The target is an ankyrin repeat domain-containing protein from Acinetobacter.

Target sequence: MHKSNIIRQNQENNILIRNSIKNHNLINLKKIFNEFPSLIFIDTPFGSWLHVAVSSGALEIVKYLISEGLDPNKKGGTFGGNSLNTAASSGHIDIVEYLLLLNVEMDTTEPEKILYLVP

Starting binder sequence: PSGYLTEAEFEAMFEQFRKSGDIEAYAEKLVTHFSTDEIVELLEYFAKKGADVTELMRAVLELLQ

All structures and binding outcomes here are computed predictions, untested by experiment.

## Variant 1: L5Y+E9D+Q65R

In the starting binder, Glu9 on helix 1 forms a salt bridge with target Lys22 and rests against target Phe46. The binder's loop residues Leu5 and Gln65 only graze the target.

Predicted binding is sharply reduced, and the variant cannot be placed reliably on the target. The shorter aspartate may fall short of Lys22, though any of the three mutations could be responsible.

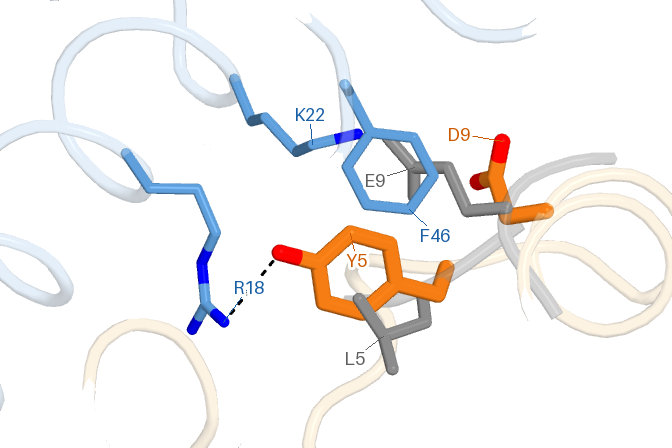
L5Y+E9D near target Arg18, Lys22 and Phe46, with old side chains in gray, new ones in orange and target residues in blue. Each close-up shows one of several predicted models, with close polar atoms joined by dashes; the description keeps to bonds found in a majority of the models.

## Variant 2: T32V

Binder Thr32, on helix 2, hydrogen-bonds through its backbone to target Asn14. With valine, predicted binding is essentially unchanged, so the starting design stays.

The backbone bond survives, as it needs no side-chain hydroxyl. Val32 also meets target Ile7, and the backbone of binder Val31 bonds to target Gln11, without evident benefit.

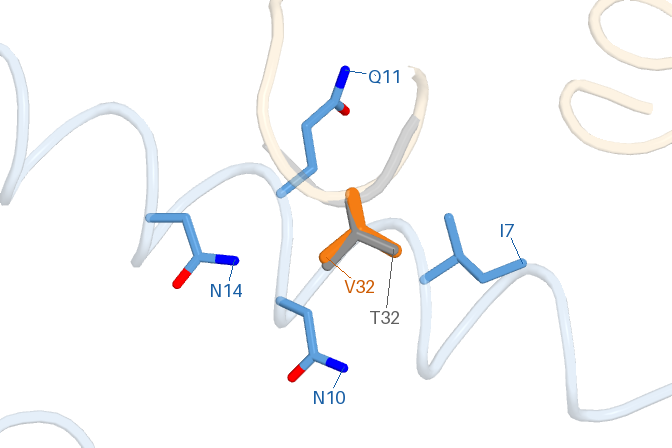
T32V beside target Ile7, Asn10, Gln11 and Asn14.

## Variant 3: L5V+V31S+S35Y

Binder Val31, on helix 2, lies against target Ile7, while the binder's Leu5 and Ser35 make only glancing contact from loops.

The modelled interaction gets much weaker, with no dependable bound arrangement. Serine may remove useful hydrophobic contact, or tyrosine may crowd the interface; their effects cannot be separated from that of L5V.

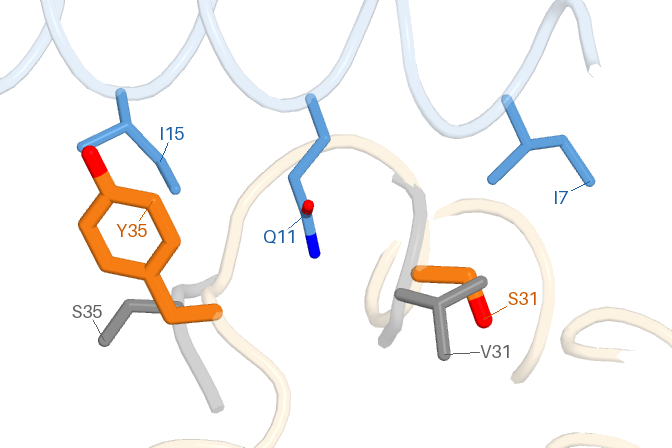
V31S+S35Y with target Ile7, Gln11 and Ile15.

## Variant 4: Y4D+M13V+H33F

The binder's loop residue Tyr4 touches target Asn19 and hydrogen-bonds to Asn23 and, through its backbone, Lys22. Binder Met13 covers target Pro45 and Phe46. Binder His33, on helix 2, meets target Thr44 and Pro45, with a backbone bond to Arg18.

Together these mutations reduce predicted binding. Asp4 keeps only the backbone bond, Val13 loses Pro45, and binder Gln16 loses its bond to the Pro45 backbone. Phe33 adds target Asn14 and Ile42, but the losses plausibly outweigh this gain.

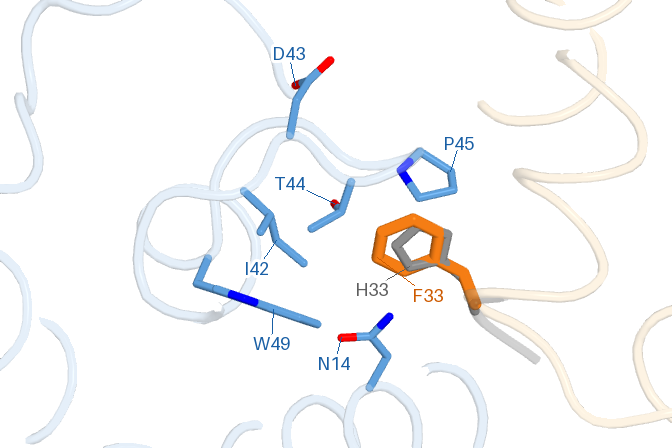
H33F among target Asn14, Ile42, Asp43, Thr44, Pro45 and Trp49.

## Variant 5: Q16E+F34A+L63I

Binder Phe34, in the loop after helix 2, sits against target Pro45 and Phe46 and bonds through its backbone to Gln11. Binder Gln16 hydrogen-bonds to the Pro45 backbone, and binder Leu63 skims target Ser4 and Ile7.

Predicted binding falls steeply, and no trustworthy complex emerges. Alanine removes a large hydrophobic surface, and glutamate cannot donate a hydrogen bond to a backbone carbonyl. Either could contribute.

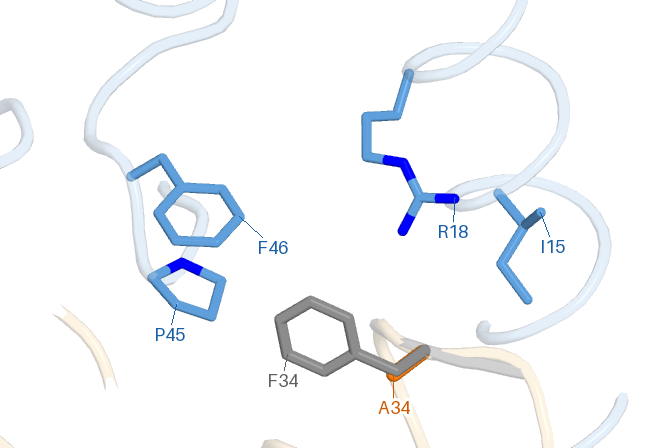
F34A, laid onto the earlier design's pose, near target Ile15, Arg18, Pro45 and Phe46.

## Variant 6: Y4F+A12G+L64F

Binder Tyr4 engages target Asn19, Lys22 and Asn23. Binder Ala12 touches target Thr78, and the backbone of binder Leu64 bonds to target Arg8.

The result is a weaker modelled interaction. Phe64 keeps the backbone bond, but Phe4 and Gly12 hardly reach the target. The tyrosine hydroxyl may help anchor its loop, and glycine may also loosen helix 1.

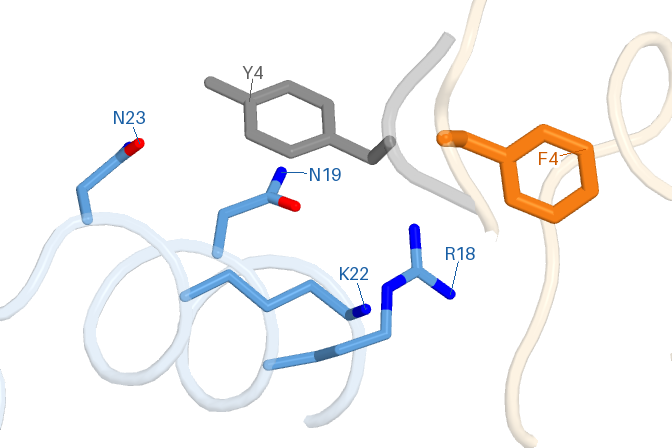
Y4F beside target Arg18, Asn19, Lys22 and Asn23.

## Variant 7: H33F

Binder His33, which contacts target Thr44, Pro45 and Arg18, now changes alone. Predicted binding is improved, making this the best design so far.

Phe33 retains those contacts and adds target Asn14 and Ile42. A larger, less polar ring probably fills this partly hydrophobic site better. The loss in variant 4 therefore likely involves Y4D, M13V or both.

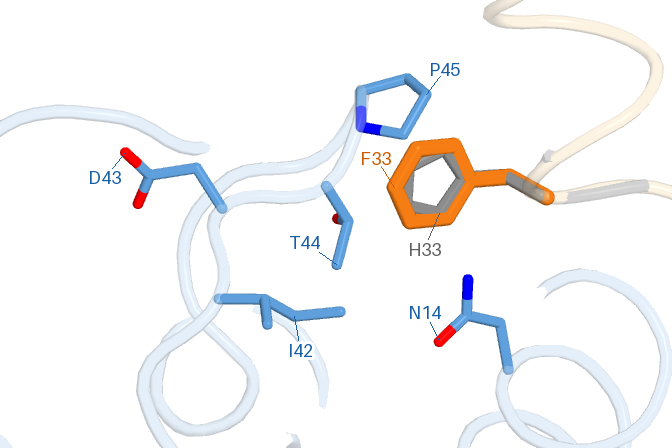
H33F with target Asn14, Ile42, Asp43, Thr44 and Pro45.

## Variant 8: L5A+F34S+L63A

With H33F carried forward, binder Leu5 leans on target Phe46, binder Phe34 covers target Pro45 and Phe46, and binder Leu63 remains peripheral.

Shrinking all three greatly reduces predicted binding and leaves the binder's placement uncertain. As in variant 5, losing the Phe34 ring is a plausible cause, although neither variant isolates it.

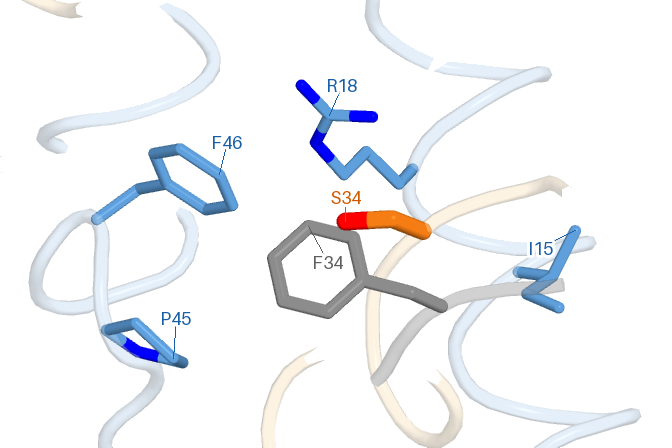
F34S near target Ile15, Arg18, Pro45 and Phe46.

## Variant 9: F33M

Methionine replaces the binder ring that lies against target Asn14, Ile42, Thr44 and Pro45. The modelled interaction becomes far weaker.

Met33 reaches target Trp49 but loses Ile42, and neighbouring binder Phe34 loses Pro45. A flexible hydrophobic chain apparently cannot substitute for a rigid, flat ring.

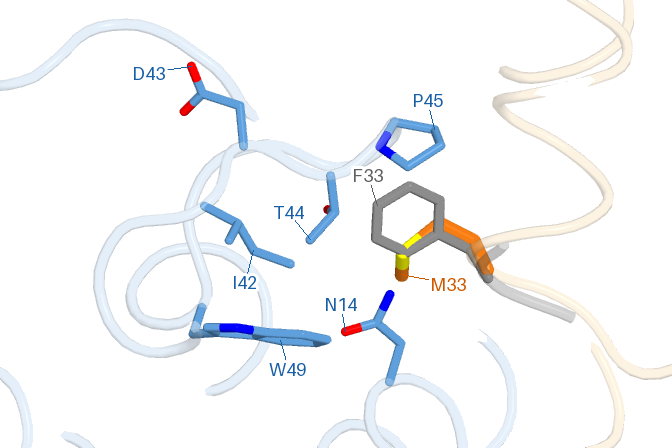
F33M among target Asn14, Ile42, Asp43, Thr44, Pro45 and Trp49.

## Variant 10: S35A

Binder Ser35 only brushes target Gln11 and Ile15. Alanine leaves predicted binding about the same and is not carried forward.

Ala35 is just as marginal a contact, suggesting that the serine hydroxyl contributes little.

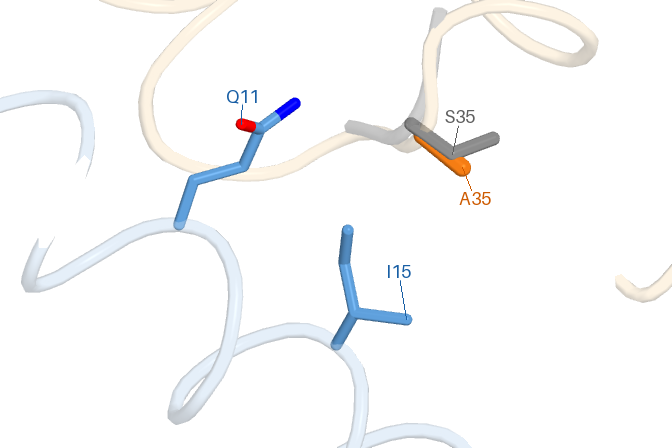
S35A beside target Gln11 and Ile15.

## Variant 11: E38R

Binder Glu38, on helix 3, forms a salt bridge with target Arg18. Reversing its charge reduces predicted binding severely.

Arg38 finds no lasting partner. Target Arg18 instead engages binder Gly3, Tyr4 and Glu9, while Tyr4 loses its Asn19 contact and Asn23 hydrogen bond on the target. Replacing attraction with repulsion seems to disturb the surrounding polar network.

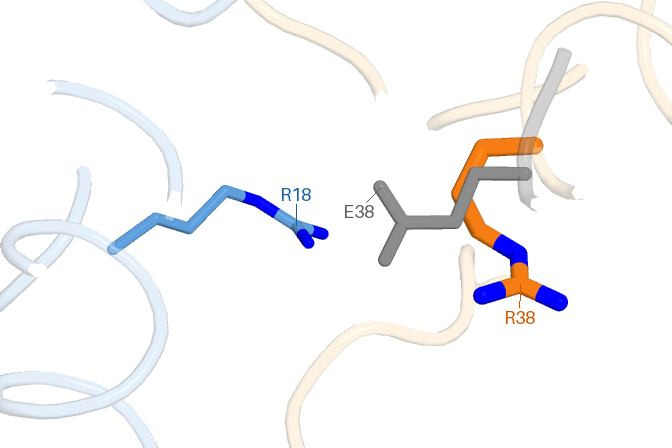
E38R and target Arg18.

## Variant 12: A8R+A12V+T36D

On binder helix 1, Ala12 touches target Thr78 and Ala8 just reaches it. Binder Thr36, on helix 3, has slight contact with target Gln11.

The modelled interaction gets stronger, and all three mutations join H33F in the best design so far. Binder Arg8 lies along target Thr78 and hydrogen-bonds to its backbone, while Val12 spans target Phe46 and Thr78. Asp36 forms a salt bridge with the target's own Arg8 and a hydrogen bond to Gln11. Binder Leu63 also settles against target Ile7. Added packing and charge pairing probably both help, but no single mutation can be credited.

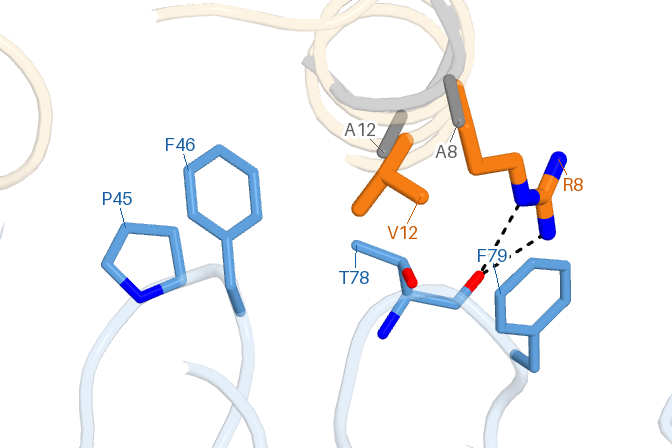
A8R+A12V near target Pro45, Phe46, Thr78 and Phe79.

## Variant 13: V12L+I39N+L63A

Binder Val12 contacts target Phe46 and Thr78, binder Ile39 grazes target Gln11, and binder Leu63, on helix 4, meets target Ile7.

Predicted binding is much reduced. Leu12 keeps only Thr78, Asn39 and Ala63 make no sustained contact, and binder Tyr4 loses target Asn23. Leucine may fit less well than compact valine, while the other mutations remove hydrophobic bulk that could support the interface or the fold.

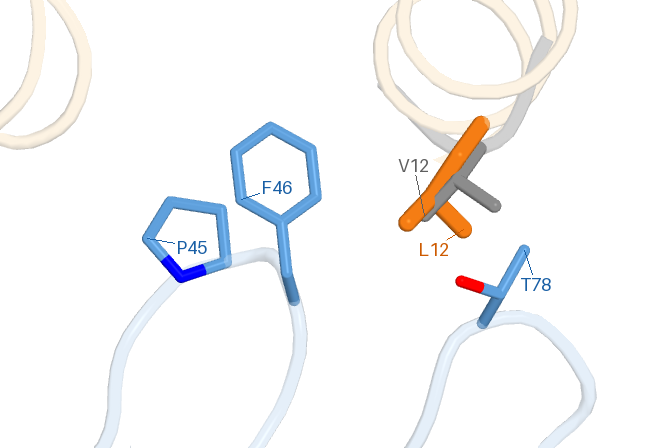
V12L with target Pro45, Phe46 and Thr78.

## Variant 14: E9R+F34W+S35N

Binder Glu9 pairs with target Lys22, binder Phe34 covers target Pro45 and Phe46, and binder Ser35 sits at the margin.

This combination weakens the modelled interaction. Arg9 keeps Phe46 but loses the salt bridge, Trp34 trades Pro45 for target Arg18, and Asn35 stays marginal. Binder Tyr4 also loses its hydrogen bonds. A positive charge near Lys22 and an oversized ring are both plausible causes.

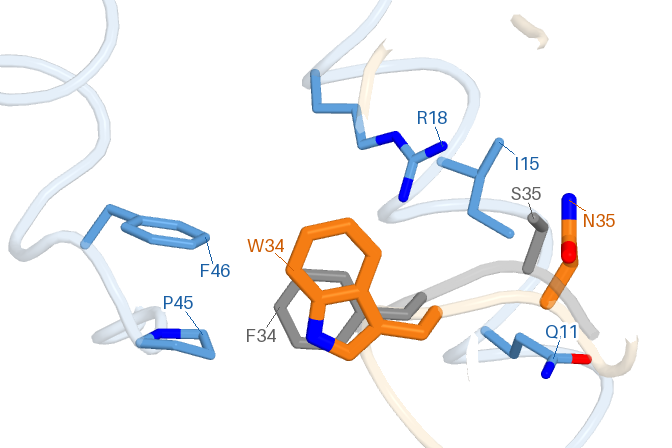
F34W+S35N near target Gln11, Ile15, Arg18, Pro45 and Phe46.

## Variant 15: D36Y+E38D+I39T

On binder helix 3, Asp36 pairs with target Arg8 and Gln11, Glu38 pairs with target Arg18, and Ile39 lightly contacts Gln11.

A large drop in predicted binding follows. Both salt bridges disappear, Thr39 has no stable contact, and binder Phe33 loses its backbone bond to Arg18. Asp38 keeps the charge yet scarcely reaches Arg18, so length probably matters too, although this mutation is not tested alone.

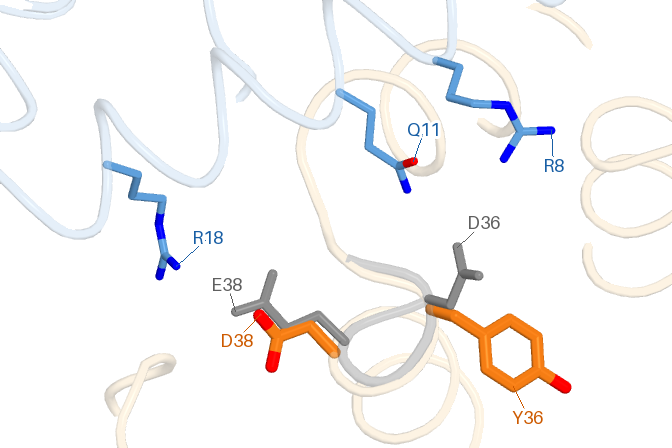
D36Y+E38D with target Arg8, Gln11 and Arg18.

## Variant 16: F33I

Isoleucine takes the place of binder Phe33 against target Asn14, Ile42, Thr44 and Pro45. The modelled interaction is far weaker.

Ile33 gains side-chain contact with target Arg18 and Trp49 but loses Asn14 and Ile42. Binder Arg8 also releases target Thr78, and binder Lys29 leaves Pro45. As with methionine, hydrophobicity without a flat ring appears insufficient.

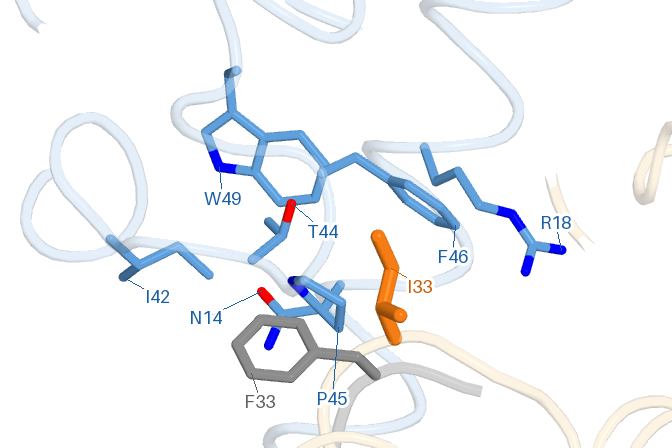
F33I among target Asn14, Arg18, Ile42, Thr44, Pro45, Phe46 and Trp49.

## What the target wants

The best design overall is variant 12, carrying A8R+A12V+H33F+T36D. Its interface is confidently modelled, and its predicted binding is greatly improved over the start.

Final binder sequence: PSGYLTEREFEVMFEQFRKSGDIEAYAEKLVTFFSDDEIVELLEYFAKKGADVTELMRAVLELLQ

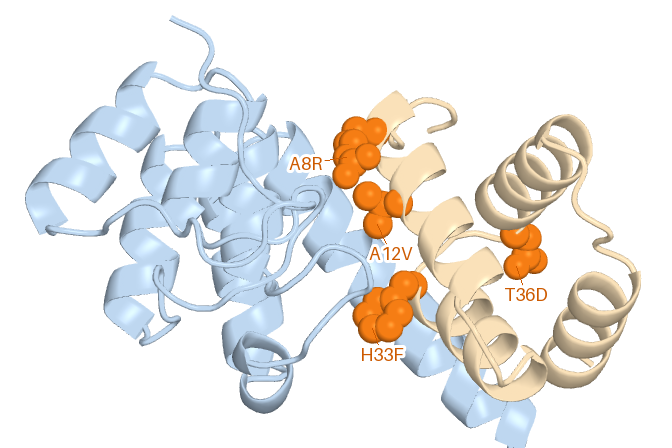
The final complex, with the target in pale blue, the binder in pale orange and the side chains of A8R+A12V+H33F+T36D as orange spheres.

The predictions favor a hydrophobic cluster around the target loop bearing Ile42, Thr44, Pro45 and Phe46. Phenylalanine at binder position 33 has the clearest support. Binder Phe34, Met13, Val12 and Leu5 complete the cluster, though their evidence comes from combined mutations.

Around it, the models favor acidic binder residues facing the target's positive charges: Glu38 for Arg18 most clearly, then Glu9 for Lys22 and Asp36 for Arg8. At the edges, binder Tyr4 and Arg8 supply hydrogen bonds to target Asn23 and Thr78, and binder Val31 and Leu63 offer nonpolar surface to target Ile7.

The predictions argue against methionine or isoleucine at binder position 33 and arginine at 38. Less directly, they disfavor resizing Phe34, shortening the salt-bridging glutamates or replacing Tyr4. The conservative mutations T32V and S35A are tolerated but bring no predicted gain.